The target was a peptidase S24/S26A/S26B/S26C domain-containing protein from Actinomycetota, or possibly one domain of it. Its binding site was a largely hydrophobic surface of strands, bordered by loops rich in proline and arginine.

Target sequence: MRDADDPGAPALRGPLSPILVTGPSMAPTLRHGDAVLVRTGGRPVRPGDVVVAVFRSRPDLLVVKRAVRPQDGGWWLRGDNDLVTDDSRAYGVADVRGRVVARYWPRPGRVTGRPRWI

Starting 70-residue minibinder: HLSPAEEFMKQLKGTGIKLTKKRLKELIEIFKEFVAEGDVNKKFYLETIKELEEMIENGDYAPSDDDENQ

Predicted structure:
């Protein structure tokens, strides 16, 4: 519980990291408890990618959001859940740490109405 | 000491997430796509594919229960 502030928790290691999604902001695309693979390297981030990032205004918190547009050398991000506004609308620009490229738990592969993110 | 592929496999197994044969095969297909894209980390993905294929060959995976069609 108190390990949320662990300095190691915000970091991604190596080319690919398994990460657990927490919170409701990406529903229905990703739900709390989904396990995802986050890729560092590969192609640059594009609008529409789901990313793992850190808001500059909240530097100790790693978040999962959708990249909307580049801004100020970082990205403006938005959650897919219209009922939740805890994204760039509240916190401004974020720095991307990696791209979410797959969900593999609890149901691997397919996301309703969307392709696997490449 | 541990290669990046070995480190990834350790992290994946350490999550406690059920790694059925089907999930291992799905991971392999994803990684093959990354290799086909010409990823700079091609060596990592090829090595990790070999690890996953060895797990399948050795029966080193979780049993599938109610959500597998065989």
């Amino acid at each position: 519980m108190r390990d949320a502030d662990d300095p190691g928790a915000p970091a991604l290691r190596g080319p690919l990291s398994p990460i657990l999604v927490t919170g409701p902001s990406m529903a229905p695309t990703l739900r709390h408890g989904d396990a995802v693979l986050v890729r560092t390297g590969g192609r640059p981030v594009r609008p529409g990618d789901v990313v793992v990032a850190v808001f500059r205004s909240r530097p100790d918190l790693l978040v999962v959001k959708r990249a909307v547009r580049p801004q100020d050398g970082g990205w403006w991000l938005r959650g897919d859940n219209d009922l939740v506004t805890d994204d760039s609308r509240a916190y401004g620009v974020a720095d991307v740490r990696g791209r979410v490229v797959a969900r593999y738990w609890p149901r691997p592969g397919r996301v309703t109405g969307r392709p696997r993110w490449i | 000491h541990l290669s990046p592929a070995e480190e990834f496999m350790k992290q994946l197994k350490g999550t406690g997430i059920k790694l059925t044969k089907k999930r291992l095969k799905e991971l392999i297909e994803i990684f093959k796509e990354f290799v086909a894209e010409g990823d700079v980390n091609k060596k990592f993905y090829l090595e990790t594919i070999k690890e996953l294929e060895e797990m399948i060959e050795n029966g080193d995976y979780a049993p599938s229960d109610d959500d597998e069609n065989q």

All structures and binding outcomes here were computed, and none was measured. Each mutant carried one replacement in the binder and was compared with the parent sequence, the best design up to that point.

## Mutant 1: Arg23Gln

Binder Arg23, in helix 2, lay against target Trp105 and Pro108 and hydrogen-bonded to the Pro106 backbone. The sequence containing Arg23Gln was predicted to bind about as tightly as the parent sequence and was not kept. Glutamine lost Trp105 but preserved the other contacts, which may have been enough.

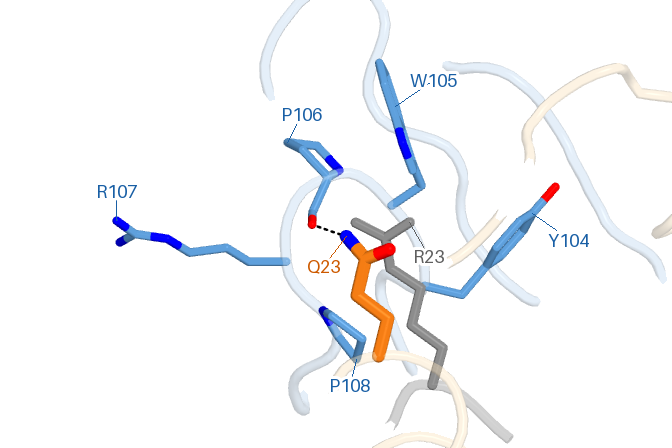
Arg23Gln, with the old side chain gray, the new one orange and target residues Tyr104 to Pro108 blue. Dashes in these pictures mark polar contacts in a single prediction; the text follows the consensus of the predictions, so the two can differ.

## Mutant 2: Ile17Asp

Ile17, in a binder loop, touched target Ala35, Tyr104 and Trp105. In silico, the Ile17Asp variant's affinity was on par with the parent sequence, which stayed in place. Aspartate made no lasting target contact, suggesting that this hydrophobic packing was dispensable or offset by gains elsewhere.

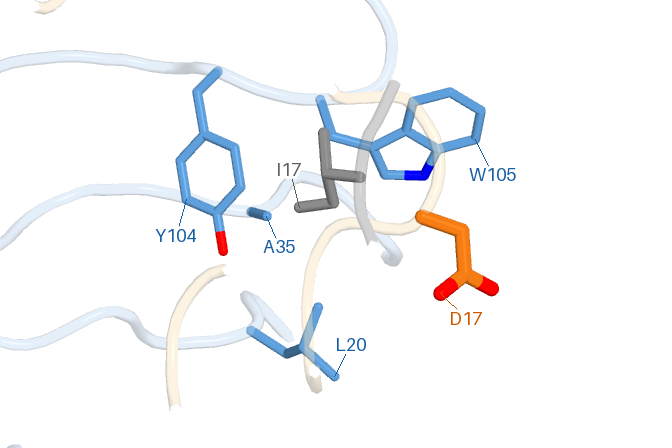
Ile17Asp with target Leu20, Ala35, Tyr104 and Trp105.

## Mutant 3: Phe8Asn

Binder Phe8, in helix 1, rested on target Leu16, Pro18 and Leu37. Phe8Asn was highly detrimental to predicted binding and was discarded. No reliable bound structure emerged. A small polar amide probably could not cover this nonpolar patch as the ring had.

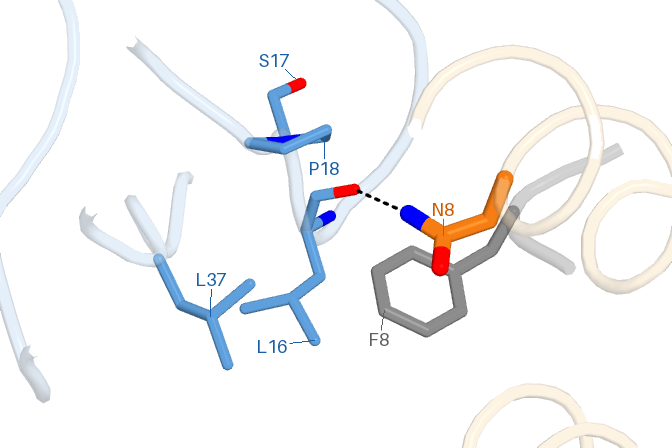
Phe8Asn with target Leu16, Ser17, Pro18 and Leu37.

## Mutant 4: Ile30Glu

Binder Ile30, in helix 2, only grazed target Ala102. With Ile30Glu, the modelled association roughly matched that of the parent sequence, which was retained. Glutamate just reached target Val101 and Ala102, so there was apparently little packing to lose in this pose.

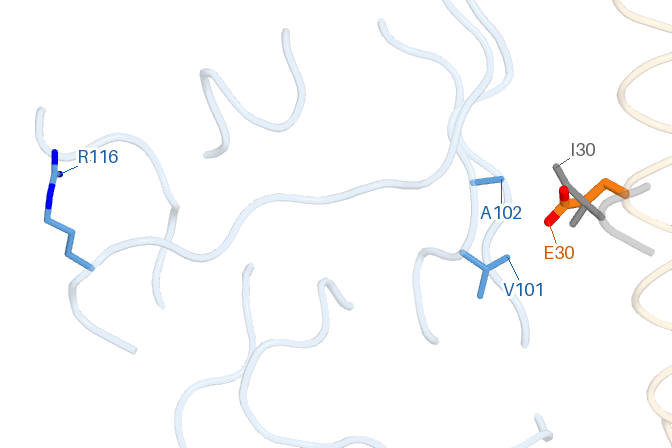
Ile30Glu with target Val101, Ala102 and Arg116.

## Mutant 5: Arg23Lys

Arg23Lys replaced the binder arginine that contacted target Trp105, Pro106 and Pro108. It seemed not to matter for computed binding and was not adopted. Lysine held only Trp105, but new packing elsewhere, including binder Leu27 on target Tyr104, may have compensated.

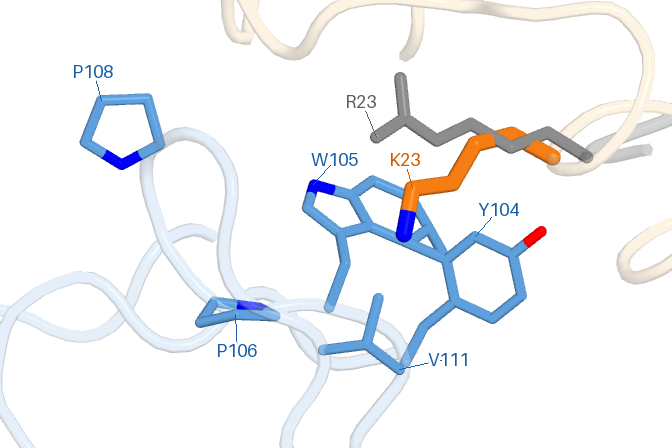
Arg23Lys with target Tyr104, Trp105, Pro106 and Pro108.

## Mutant 6: Ile30Gln

Ile30Gln put a neutral amide where the binder's isoleucine had brushed target Ala102. It appeared to have no effect on predicted binding, and the parent sequence stood. Glutamine skimmed target Val101 and Arg110, again suggesting a peripheral position in this pose.

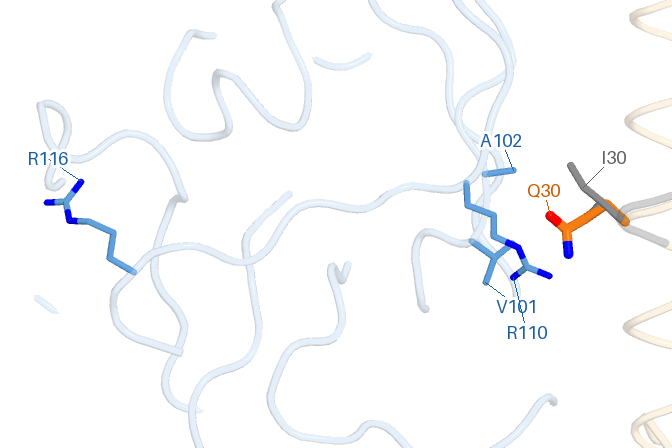
Ile30Gln with target Val101, Ala102, Arg110 and Arg116.

## Mutant 7: Val40Gly

Val40, in the binder loop between helices 2 and 3, had no persistent target contact. The sequence containing Val40Gly was predicted to bind far more tightly and became the parent sequence.

Glycine made no stable contact either. Elsewhere, binder Glu7, Ile17 and Leu27 gained packing on target Arg13, Leu20 and Tyr104 respectively, while other contacts lapsed, including binder Arg23 on target Pro108. Local contacts did not explain the gain, though a more flexible loop may have let the helices settle differently.

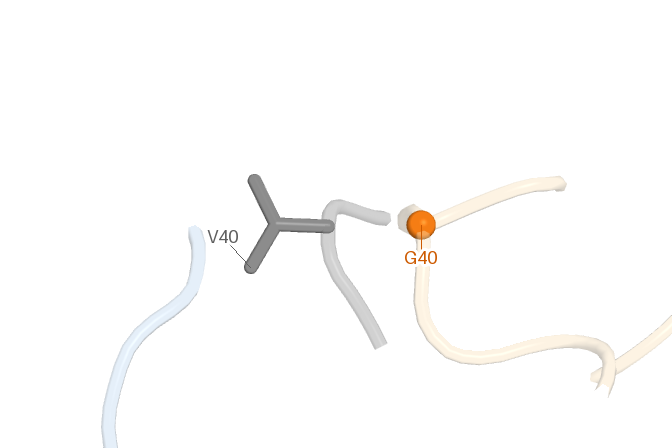
Val40Gly, with no target residue near enough to be drawn.

## Mutant 8: Gln11Trp

Binder Gln11, in helix 1, leaned on target Pro18. In silico, the Gln11Trp variant's affinity fell far below that of the parent sequence, and it was dropped. The binder could not be placed with confidence, perhaps because the bulky indole did not fit.

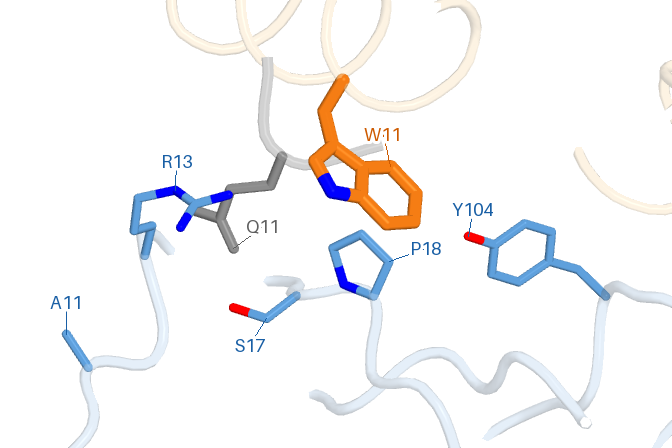
Gln11Trp with target Ala11, Arg13, Ser17, Pro18 and Tyr104.

## Mutant 9: Leu27His

Binder Leu27, in helix 2, sat against target Tyr104. Leu27His was strongly detrimental to modelled binding and was not kept. Histidine still touched Tyr104 and added a hydrogen bond to it, but binder Ile30 lost that tyrosine and binder Phe34 lost target Leu37. The polar bond probably did not repay the disturbed hydrophobic packing.

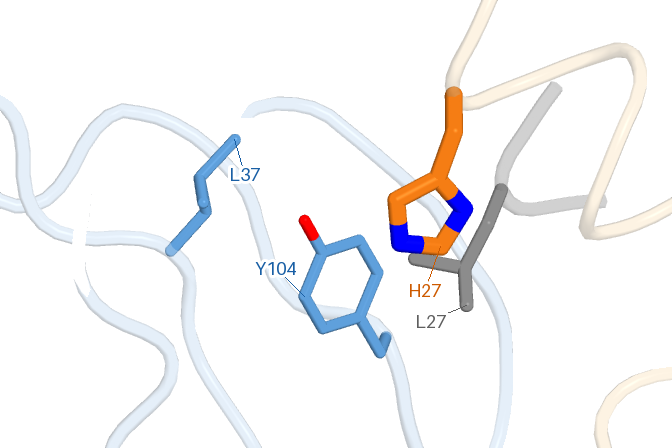
Leu27His with target Leu37 and Tyr104.

## Mutant 10: Phe44Val

Binder Phe44, in helix 3, covered target Pro15 and Leu16. With Phe44Val, predicted association was heavily disfavored relative to the parent sequence, which was retained. Valine reached only Pro15 and was likely too short to span both residues.

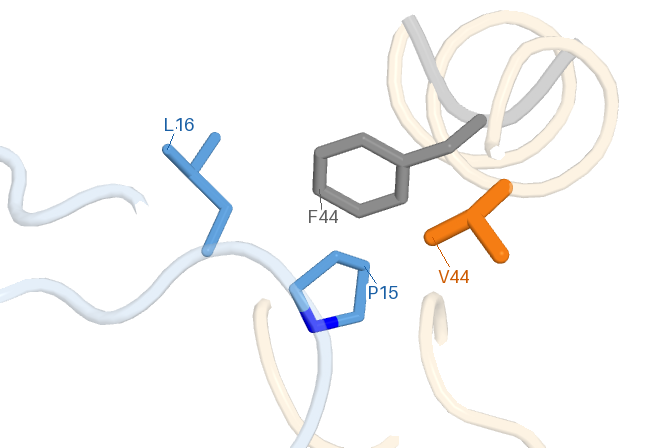
Phe44Val with target Pro15 and Leu16.

## Mutant 11: Ile30Asp

In the parent sequence carrying Gly40, binder Ile30 lay against target Tyr104. Ile30Asp seemed to hurt computed binding greatly and was rejected. Aspartate left the tyrosine and scarcely reached target Ala102. Unlike the earlier glutamate and glutamine, it removed established packing, which may explain the difference. Its poor helix propensity could also have contributed.

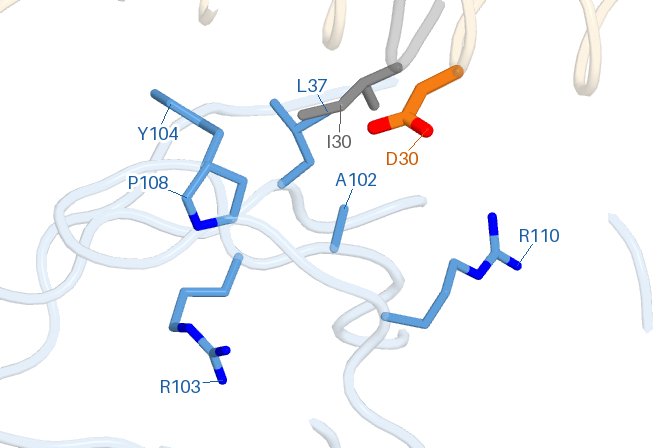
Ile30Asp with target Leu37, Ala102, Tyr104 and Arg110.

## Mutant 12: Thr15Tyr

Binder Thr15, in helix 1, touched target Pro18. Thr15Tyr appeared to impair predicted binding severely and was set aside. Tyrosine hydrogen-bonded to the target's Pro18 backbone and spread over Pro18, Ile19 and Leu20. These added contacts did not explain the decline. The ring may have shifted the binder, since binder Phe34 lost target Leu37 and binder Tyr45 lost its hydrogen bond to target Arg39.

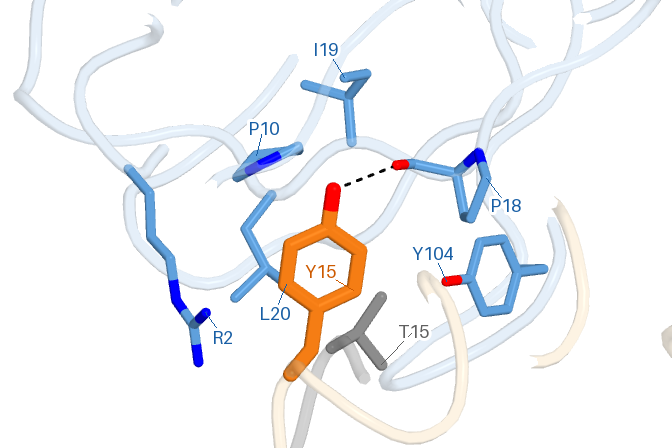
Thr15Tyr with target Pro18, Ile19, Leu20 and Tyr104.

## Mutant 13: Gln11Arg

Gln11Arg lengthened and charged the binder side chain resting on target Pro18. This sequence was predicted to bind far more loosely and was discarded. Arginine kept Pro18 and hydrogen-bonded to target Ser17 and the Ala11 backbone, while binder Ile30 lost target Tyr104. The contacts gave no clear cause, although fitting the longer side chain may have strained packing elsewhere.

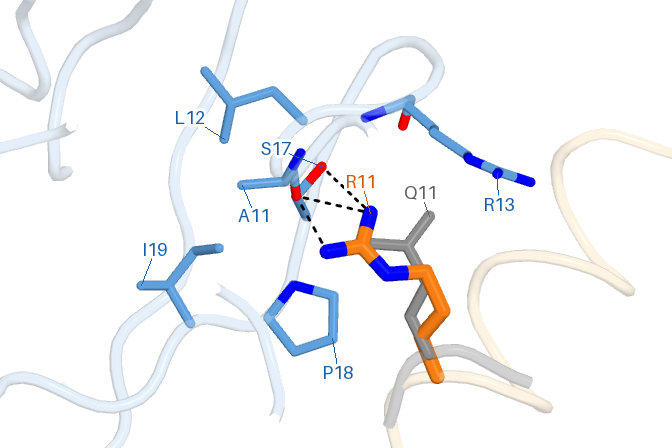
Gln11Arg with target Ala11, Arg13, Ser17 and Pro18.

## Mutant 14: Gln11Phe

Gln11Phe put an aromatic ring in place of the same binder glutamine beside target Pro18. In silico, affinity declined sharply, and the parent sequence stood. No dependable pose was found. Together with tryptophan and arginine, this suggested little tolerance for larger side chains here.

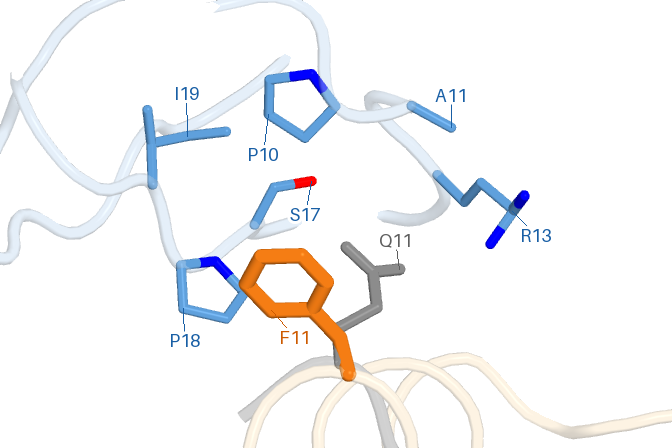
Gln11Phe laid onto the earlier design's pose, with target Arg13, Ser17, Pro18 and Ile19.

## Mutant 15: Arg23Gln

With Gly40 present, binder Arg23 packed only against target Trp105. Here Arg23Gln was beneficial for predicted binding and was carried into the parent sequence. Glutamine hydrogen-bonded to the target's Pro106 backbone and touched Pro108. Binder Leu19 also gained target Trp105, and binder Ile30 gained target Pro108 and Gly109, although binder Phe8 and Leu12 lost target Pro18.

The same replacement had been neutral in the starting design, perhaps because arginine there already made the contacts that glutamine now restored.

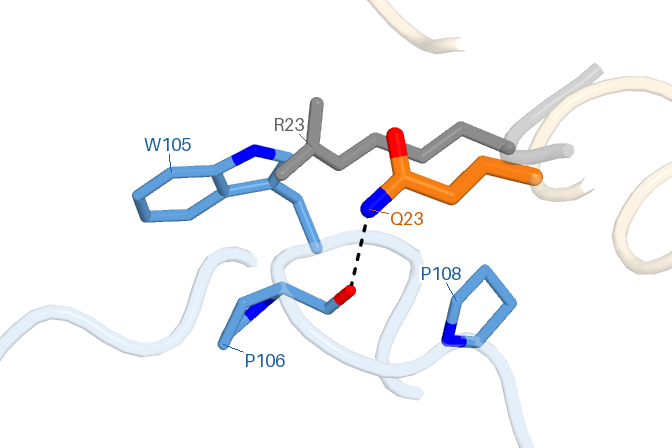
Arg23Gln, with the old binder laid onto the new pose, beside target Trp105, Pro106 and Pro108.

## Mutant 16: Ile30Met

Binder Ile30 now nestled against target Pro108, Gly109 and Arg110. For the binder carrying Ile30Met, modelled association was strongly disfavored, and the replacement was dropped. Methionine contacted target Ala102 instead, suggesting that fitting this loop depended on shape as well as hydrophobicity.

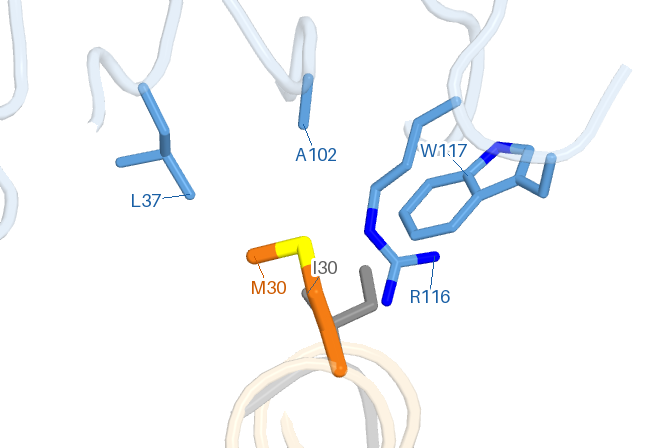
Ile30Met, with the old binder laid onto the new pose, beside target Leu37, Ala102, Arg116 and Trp117.

## Mutant 17: Phe8Pro

Binder Phe8 still lay on target Leu16 and Leu37. Phe8Pro appeared to impair predicted binding greatly and was rejected. As with asparagine, no trustworthy complex emerged. Losing the ring was the likely shared cause, and proline may also have distorted helix 1.

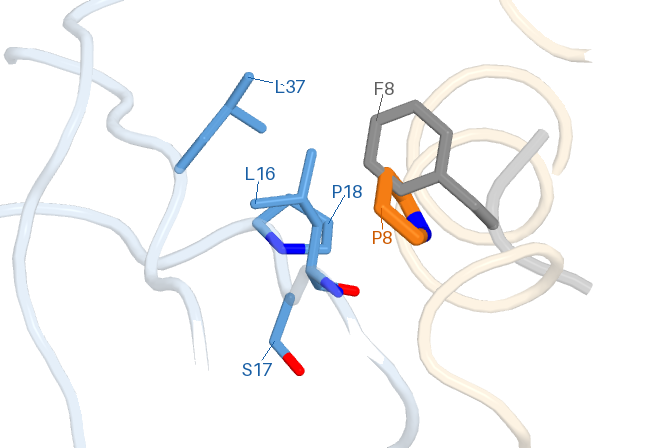
Phe8Pro laid onto the earlier design's pose, with target Leu16, Ser17, Pro18 and Leu37.

## Final design

The best design was Arg23Gln/Val40Gly. It was predicted to bind far better than the starting design, with a confidently modelled interface.

Final sequence: HLSPAEEFMKQLKGTGIKLTKKQLKELIEIFKEFVAEGDGNKKFYLETIKELEEMIENGDYAPSDDDENQ

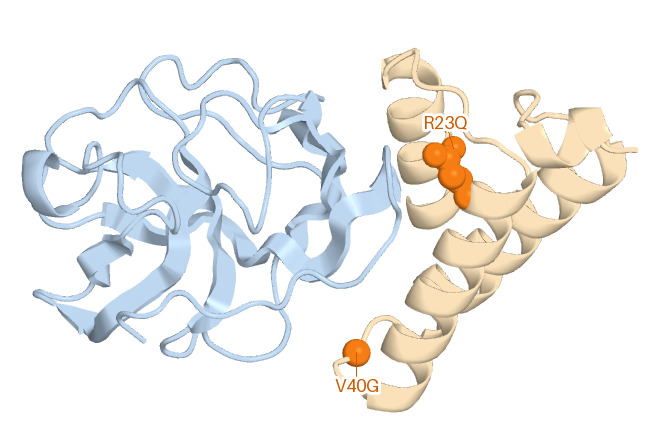
The final complex, with the target pale blue, the binder pale orange and the Arg23Gln/Val40Gly replacements as orange spheres.

## What the target wanted from a binder

The predictions favored hydrophobic coverage of the site: binder Phe8 and Phe44 over the target's Pro15, Leu16 and Leu37 patch, binder Leu27 against target Tyr104, and binder Ile30 against the target's Pro108 to Arg110 loop. They also favored glycine at binder position 40 and, alongside it, a glutamine at 23 that bonded to the target backbone. In the final model, binder Glu7, Glu33, Glu37 and Asp39 formed salt bridges with the surrounding target arginines, although no mutant tested their importance.

The predictions disfavored losing the rings at binder positions 8 and 44, a polar histidine at 27, and aspartate or methionine at 30 once that position was packed. Next to target Pro18, they favored the modest Gln11 and Thr15 of the binder over every larger side chain tried, even those that added hydrogen bonds.